Substitutions in a nanobody directed at UPF0145 protein EPD65_08390

An arginine on a helix, lying beside a strand that runs phenylalanine, glycine, leucine, marks the site examined here on UPF0145 protein EPD65_08390 from Nocardioides. The binder is a 116-residue nanobody. All structures and binding outcomes below are computed, not measured.

Target sequence: MIIVTTNDVPGARIEHTFGEVFGLTVRSRNIGSNIGAGFKSLAGGELKGITSLLHDCRKEALARLATEAEAIGGNAVVAFRFETTEYAGSGVEVCAYGTAVRIAEGA

Starting binder: EVQLQASGGGLVQAGGSLRLSCAASRSIANARISGWYRQAPGKQRELVASIRRDGSTIYPDSVKGRFAISRDNAENTVYLQMNSLKPEDTAVYYCNTIDEGYDLFWGQGTQVTVSS

Backbone model:
Amino acid sequence: MIIVTTNDVPGARIEHTFGEVFGLTVRSRNIGSNIGAGFKSLAGGELKGITSLLHDCRKEALARLATEAEAIGGNAVVAFRFETTEYAGSGVEVCAYGTAVRIAEGA
Amino acid sequence: EVQLQASGGGLVQAGGSLRLSCAASRSIANARISGWYRQAPGKQRELVASIRRDGSTIYPDSVKGRFAISRDNAENTVYLQMNSLKPEDTAVYYCNTIDEGYDLFWGQGTQVTVSS
């Protein structure tokens, strides 16, 4: 599955546009672990615990996006974007979204 | 854990009709997407119809106007009505569903053979 942030795939022709697809994930985390990492970060450092959490959420959201695109006949997703937000005070929501298309090698 | 059973295939004359059924073991009212695919010998599997939770449907041009997907939430079943069948529609037909937890499930194939 090819997933791009552009409106097209260079070297390929869009044969069909299937419409929007999403991949959504929400992950809870242990607040003690995350708060400890967060406090270190308030001094300007990296929040490695939260970075790792967001990386995992991103991977899962992308996989779900790809599965949904395939299920409606797509072999690519164009105009792909992420959105993230805090969910219920202690979770992280990550949404991957884009337009599912069918591409073929173009001229 | 959704189990899908596809049925309704068979032999039919060109110009005829068939209705395929995909019975789910659990409610599919909140499934994100359900769909029908087909695979002819020596070809890649291709989408022939999909239906989203909001009821919107998608068809490739090869079957648009001839095939109709529908969902019966009371029966936990997704249907594919196939009209004006052609020999080119001969394939094994598969159904699938993506549940609200993003898990993908496939049914077993059902053979459709269209004779001239």
């Amino acid at each position: 599955m090819i997933i791009v942030t552009t409106n097209d795939v260079p070297g390929a022709r869009i044969e069909h546009t299937f419409g929007e697809v999403f991949g959504l994930t929400v992950r809870s985390r242990n607040i003690g672990s995350n708060i400890g990492a967060g406090f270190k970060s308030l001094a300007g450092g990296e929040l490695k615990g939260i970075t790792s959490l967001l990386h995992d959420c991103r991977k899962e959201a992308l996989a779900r996006l790809a599965t949904e695109a395939e299920a409606i006949g797509g072999n690519a997703v164009v105009a792909f974007r992420f959105e993230t937000t805090e969910y219920a005070g202690s979770g992280v929501e990550v949404c991957a979204y884009g337009t599912a298309v069918r591409i073929a090698e173009g001229a | 854990e959704v189990q899908l059973q596809a049925s309704g295939g068979g032999l039919v004359q060109a110009g005829g009709s068939l209705r395929l059924s995909c019975a789910a073991s659990r409610s599919i009212a909140n499934a994100r997407i359900s769909g029908w695919y087909r695979q002819a010998p020596g070809k890649q599997r291709e989408l022939v119809a999909s239906i989203r939770r909001d009821g919107s449907t998608i068809y490739p041009d090869s079957v648009k106007g001839r095939f109709a997907i529908s969902r019966d939430n009371a029966e936990n079943t997704v249907y594919l009505q196939m009209n004006s069948l052609k020999p080119e529609d001969t394939a094994v037909y598969y159904c699938n569903t993506i549940d609200e937890g993003y898990d993908l499930f496939w049914g077993q194939g059902t053979q459709v053979t269209v004779s001239s």

Numbering is sequential along each chain and follows no antibody scheme. Each trial alters the template, meaning the best binder so far.

Trial 1 makes Y102F in the binder's CDR3 loop, where the tyrosine rests against target G23, L24 and R64 and hydrogen-bonds to the L24 backbone. The predicted effect is to improve binding, and the variant becomes the template. Phenylalanine gives up the hydrogen bond, keeps the packing and adds target F22, suggesting that this patch suits a nonpolar ring. Among other shifts, binder D103 gains a salt bridge with target R64, and binder S50 a hydrogen bond to the backbone of target A71.

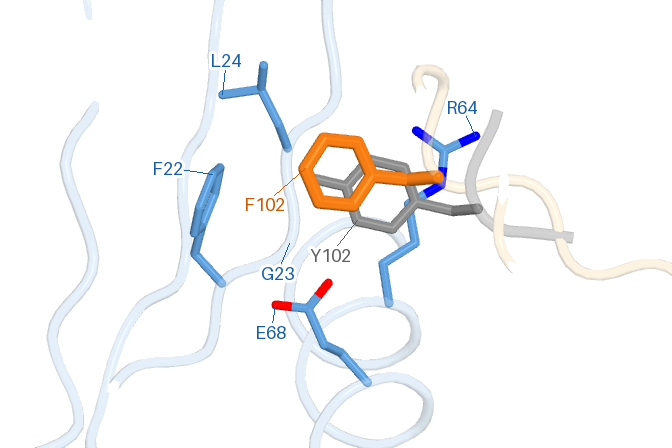
Y102F, with the old side chain in gray, the new one in orange, and target F22, G23, L24, R64 and E68 in blue. Here and below, any dashes link polar atoms that lie close in one sampled model; the text goes by what most predictions agree on, which may be fewer bonds.

Trial 2 combines S50W in CDR2 with F102V. The serine bonds to the backbone of target A71, and the phenylalanine covers target F22, G23, L24 and R64. Should the binder carry both, its affinity is expected to fall sharply. No reliable complex emerges. Crowding by tryptophan or loss of the ring at 102 could be responsible.

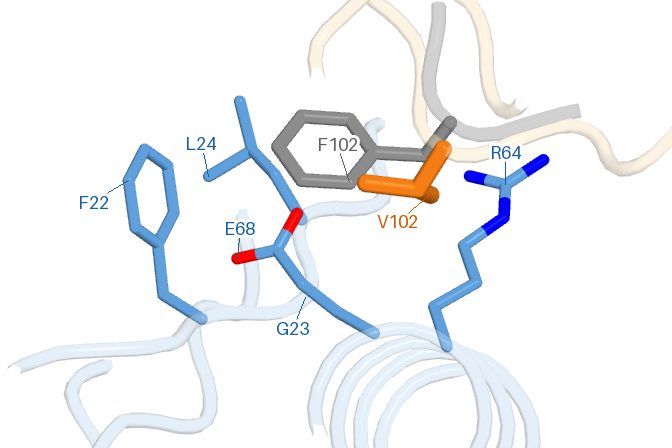
F102V laid onto the template's pose, near target F22, G23, L24 and R64.

Trial 3 makes I58V, shortening a CDR2 side chain that lies against target F18. The variant is modelled as about as good a binder as the template, which is retained. Valine still reaches F18, so the missing methyl group appears dispensable.

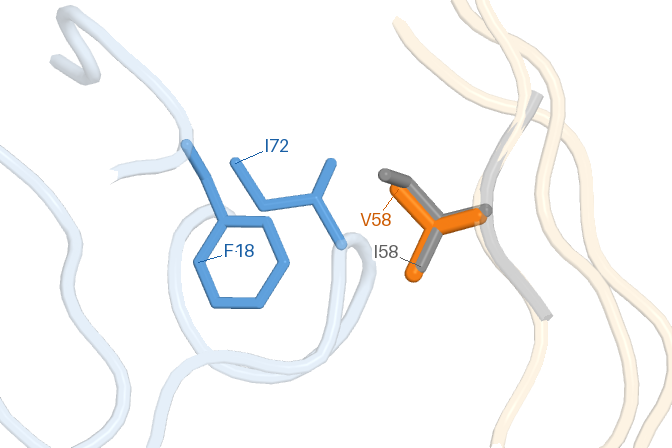
I58V beside target F18 and I72.

Trial 4 makes I33Y in CDR1, where isoleucine meets E68, A71 and I72 on the target helix. The predicted interaction suffers. Tyrosine touches the same residues, but binder R52 loses its hydrogen bond to the target E20 backbone and its contact with I72. The bulkier side chain may displace its neighbor.

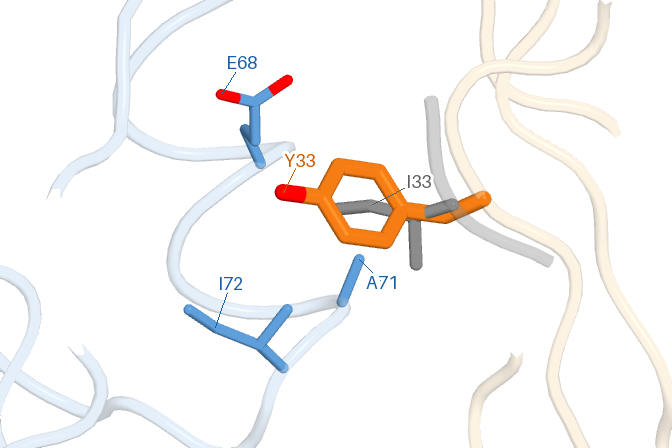
I33Y beside target E68, A71 and I72.

Trial 5 pairs S50K with I58N, replacing the serine bonded to target A71 and the isoleucine resting on target F18. The prediction classes the pair as strongly affinity-lowering. The binder cannot be placed with confidence. Lysine may be hard to bury and asparagine too polar for F18, but the two effects are not separated.

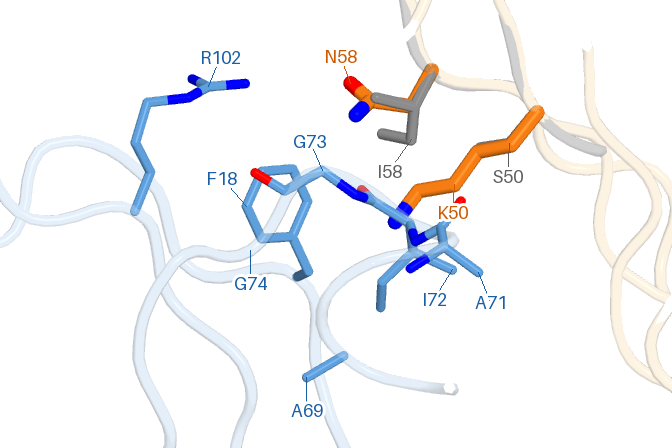
S50K and I58N laid onto the template's pose, near target F18, A71, I72 and G73.

Trial 6 turns to F102K, replacing the ring that spans target F22, G23, L24 and R64. It hurts predicted binding badly, and no dependable pose is found. Lysine offers no flat face and would bring a positive charge close to R64, both plausible penalties.

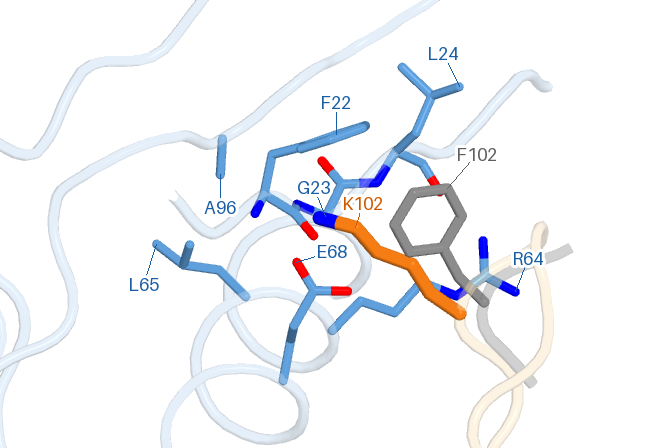
F102K laid onto the template's pose, near target F22, L24, R64 and E68.

Trial 7 combines I33F, at the contact with target E68, A71 and I72, with F102I, at the contact with target F22 to L24 and R64. The computed effect is to reduce binding greatly. The geometry is uncertain, and either added bulk at 33 or the missing ring at 102 could contribute.

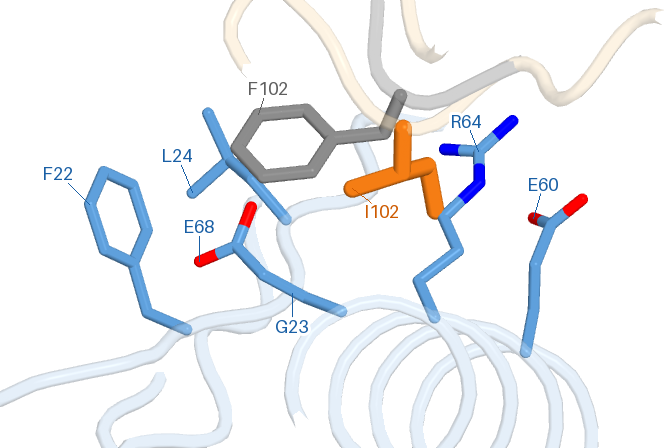
F102I laid onto the template's pose, near target F22, G23, L24 and R64.

Trial 8 makes F102L alone, again changing the residue over target F22 to L24 and R64. With this substitution, affinity is expected to drop steeply. No convincing complex results. Since leucine is also nonpolar, hydrophobicity alone seems insufficient here. Target G23 has no side chain and may leave a shallow surface best covered by a flat ring.

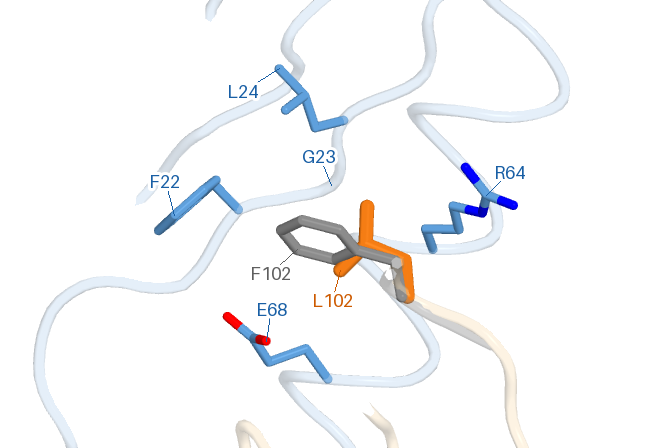
F102L laid onto the template's pose, near target F22, G23, L24 and R64.

Trial 9 makes G101T at a CDR3 glycine that only grazes target R64. The variant is predicted to bind about as well as the template and is not carried forward. Threonine is just as peripheral, probably because this position offers a side chain little target surface.

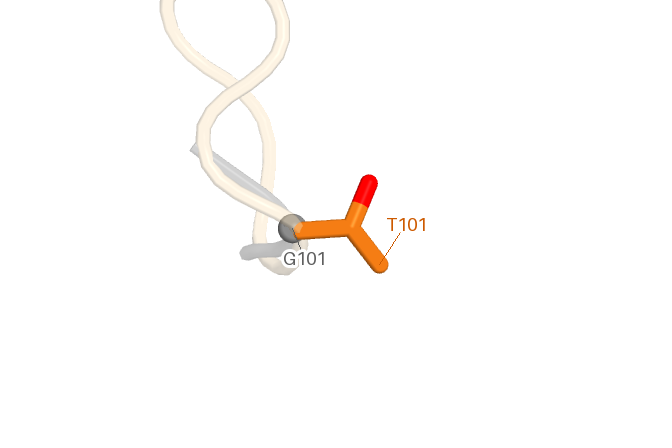
G101T, with no target residue close enough to be drawn.

Trial 10 makes D103L in CDR3, replacing the aspartate paired with target R64. The modelled interaction suffers severely, and the binder's placement becomes unreliable. Leucine cannot form the salt bridge, which may matter in this template, although it could also alter the shape of the loop carrying F102.

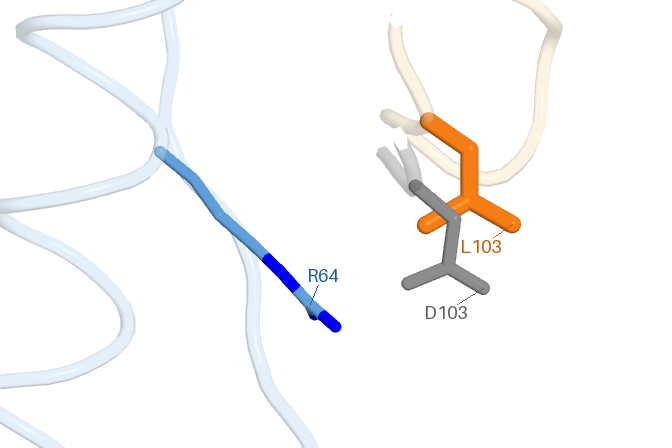
D103L beside target R64.

Trial 11 makes I58L, moving the branch point of the side chain that touches target F18. The substitution is computed to be affinity-lowering. Leucine keeps F18 and adds target I72, so the contacts do not explain the decline.

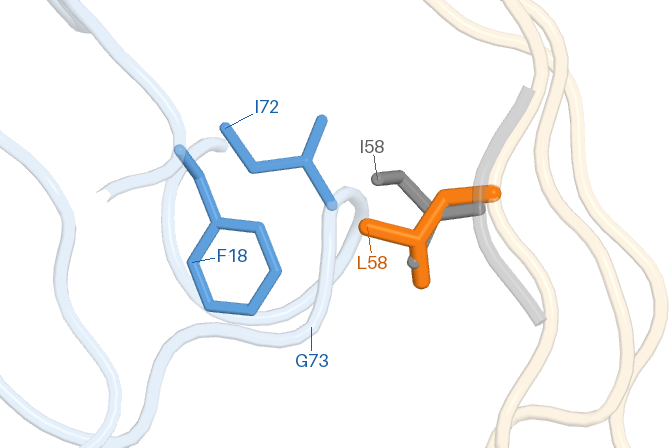
I58L beside target F18, I72 and G73.

Trial 12 concerns L104F, at a CDR3 leucine that leans on target T67. It is predicted to hurt binding. The new contacts cannot be assigned reliably, but a rigid ring may fit poorly against this part of the helix.

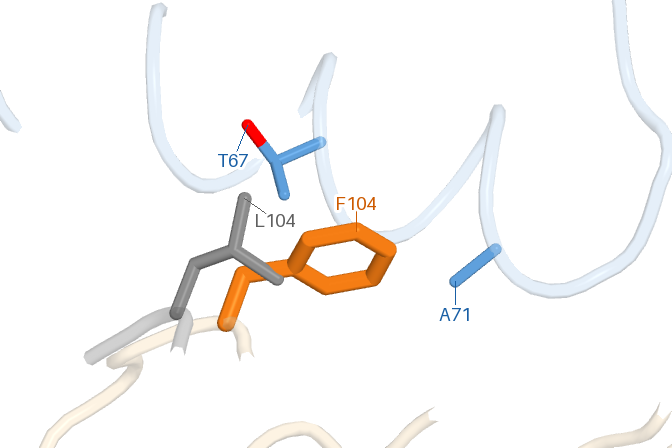
L104F beside target T67 and A71.

Trial 13 makes L104G, removing the same side chain from beside target T67. Its modelled effect is to reduce binding, again without a trustworthy pose. Glycine presumably sacrifices packing and loosens the loop. Leucine thus fares better than both a larger and a smaller residue.

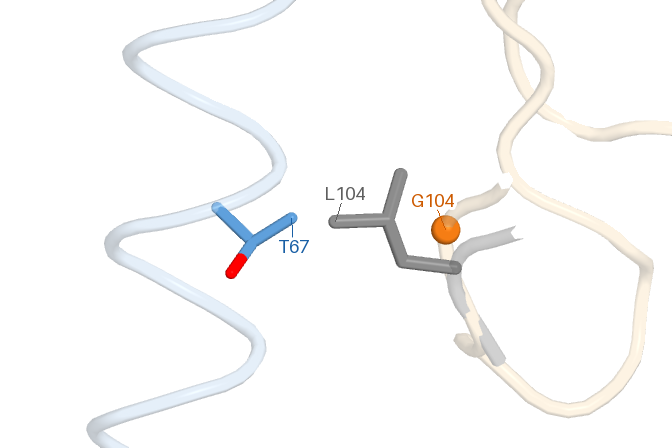
L104G beside target T67.

Trial 14 makes I58F at the contact with target F18, on a template that still carries only Y102F. Should the binder carry I58F, its affinity is predicted to rise substantially, and this variant becomes the template. Phenylalanine keeps F18 and extends to target G73. Binder S50 now touches target I72 and moves its backbone hydrogen bond there from A71, while binder R52 gains one to the target F18 backbone. Aromatic packing probably seats CDR2 better than the aliphatic residues do. The salt bridge from binder D103 to target R64 disappears, so it is not always required.

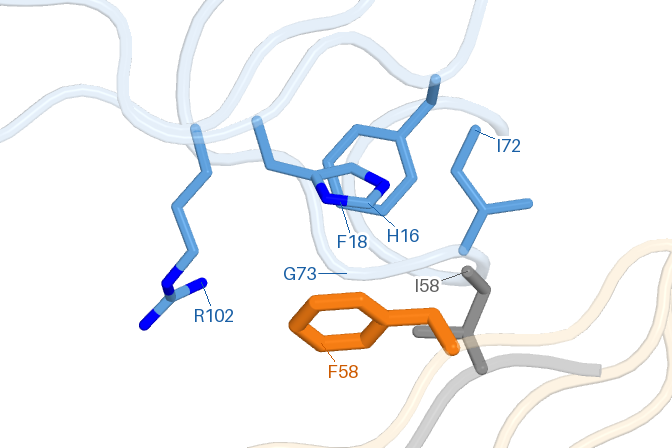
I58F beside target H16, F18, I72, G73 and R102.

Trial 15 makes R52K in CDR2. The arginine hydrogen-bonds to the backbone at target F18 and E20, forms a salt bridge with E68 and lies against I72. The variant is predicted to be a worse binder than the template. Lysine retains F18 and I72 but loses E20 and E68, suggesting that a single amine cannot bridge partners as the broad guanidinium group does.

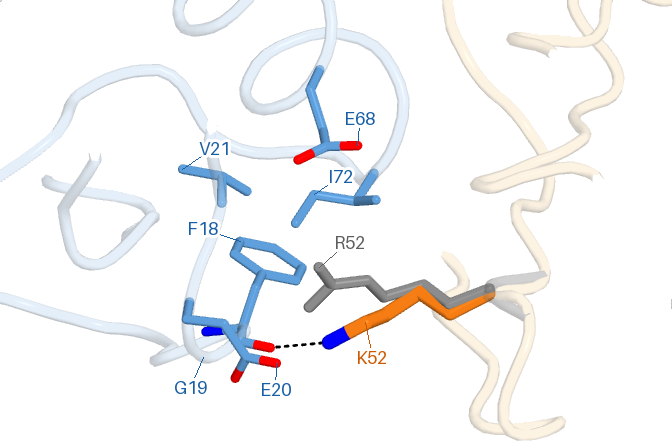
R52K beside target F18, E20, E68 and I72.

Trial 16 makes F102H at the ring covering target F22, G23, L24 and R64. The computed interaction is essentially unaffected, and the template keeps phenylalanine. Histidine touches the same residues, and binder D103 again pairs with target R64. A flat ring apparently serves even when it is smaller and more polar.

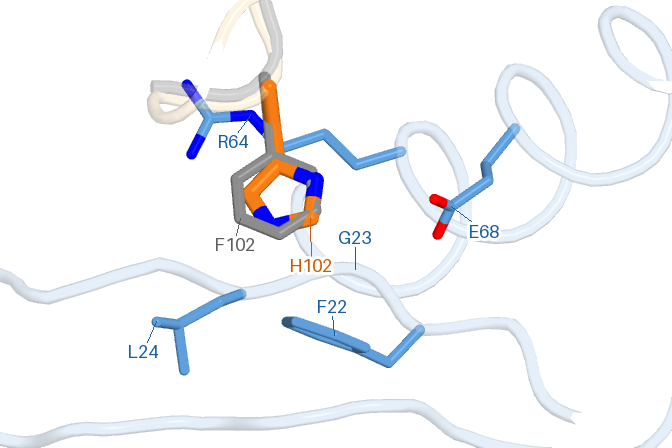
F102H beside target F22, G23, L24 and R64.

Trial 17 makes F102V on its own, at that same contact with target F22 to L24 and R64. The variant is classed as strongly affinity-lowering in the prediction. Valine touches F22 and R64 but loses G23 and L24, and contacts gained elsewhere in CDR3 do not compensate. This supports the inference that a ring is needed to lie across the strand.

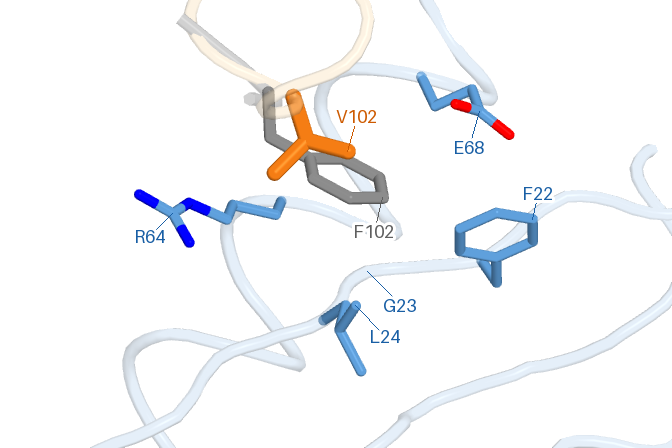
F102V beside target F22, G23, L24 and R64.

Trial 18 takes up S50Y, where the serine sits against target I72 and bonds to its backbone. It greatly hurts predicted binding, leaving no well-defined complex. The space is probably too tight for a large side chain, consistent with the paired trials that put tryptophan or lysine here.

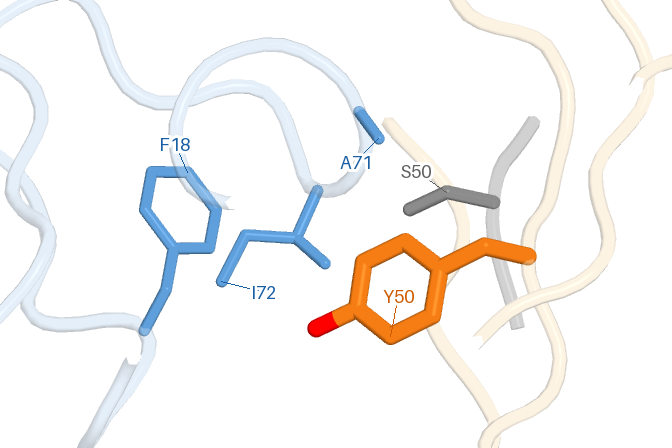
S50Y beside target F18, A71 and I72.

Trial 19 combines I33V in CDR1 with I98L in CDR3. Binder I33 touches target E68, A71 and I72, and binder I98 touches target T67. The predicted effect of the pair is to improve binding, and both are kept. V33 retains A71 and I72 but releases E68, which L98 now reaches along with T67, and binder F58 gains contact with target R102. The two side chains may share the helix surface more comfortably, though neither can be credited alone.

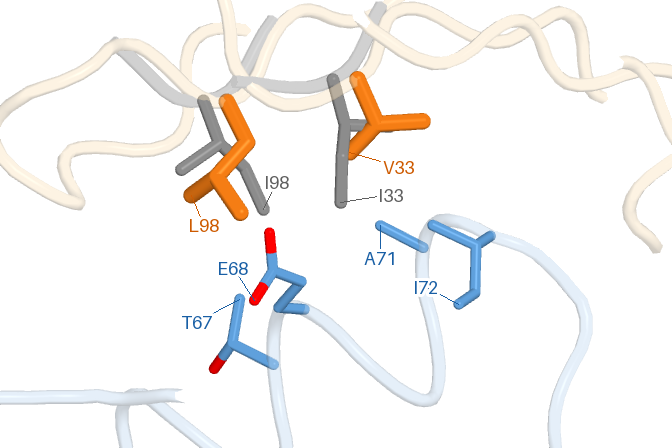
I33V and I98L beside target T67, E68, A71 and I72.

The best design overall carries I33V, I58F, I98L and Y102F. It is predicted to bind far better than the starting nanobody, and its interface is modelled with confidence.

Final binder: EVQLQASGGGLVQAGGSLRLSCAASRSIANARVSGWYRQAPGKQRELVASIRRDGSTFYPDSVKGRFAISRDNAENTVYLQMNSLKPEDTAVYYCNTLDEGFDLFWGQGTQVTVSS

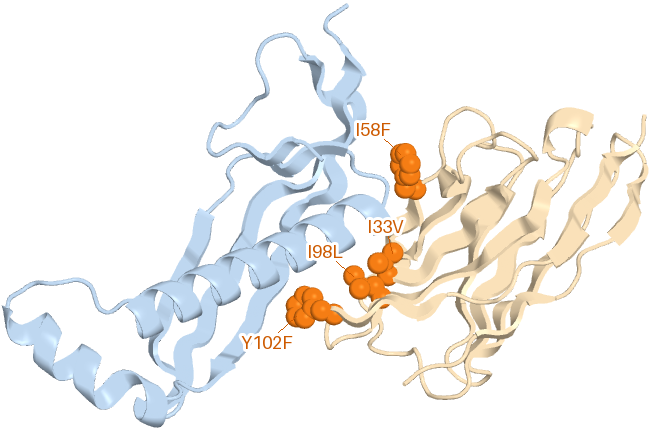
The whole final complex, with the target in pale blue, the binder in pale orange and the side chains that differ from the start as orange spheres.

For this target, the predictions favor a binder with two aromatic anchors. Position 102 calls for a flat ring over target F22, G23, L24 and R64, with phenylalanine ahead of tyrosine and histidine about equal to phenylalanine. Position 58 does best with phenylalanine, which in the final design meets target H16, F18, G73 and R102. Between them, the favored binder has a small serine at 50 bonded to the target I72 backbone and an arginine at 52 bonded to the backbone of target F18 and E20. Modest aliphatic residues, best as the pair V33 and L98, cover the target helix. Binder R32, which was never varied, touches target F22 and forms a salt bridge with E68.

The predictions also favor keeping binder D103 and L104, although neither is a main contact in the final complex, while position 101 tolerates threonine. They disfavor aliphatic residues or lysine at 102, bulky residues at 50 or 33, leucine at 58 and lysine at 52.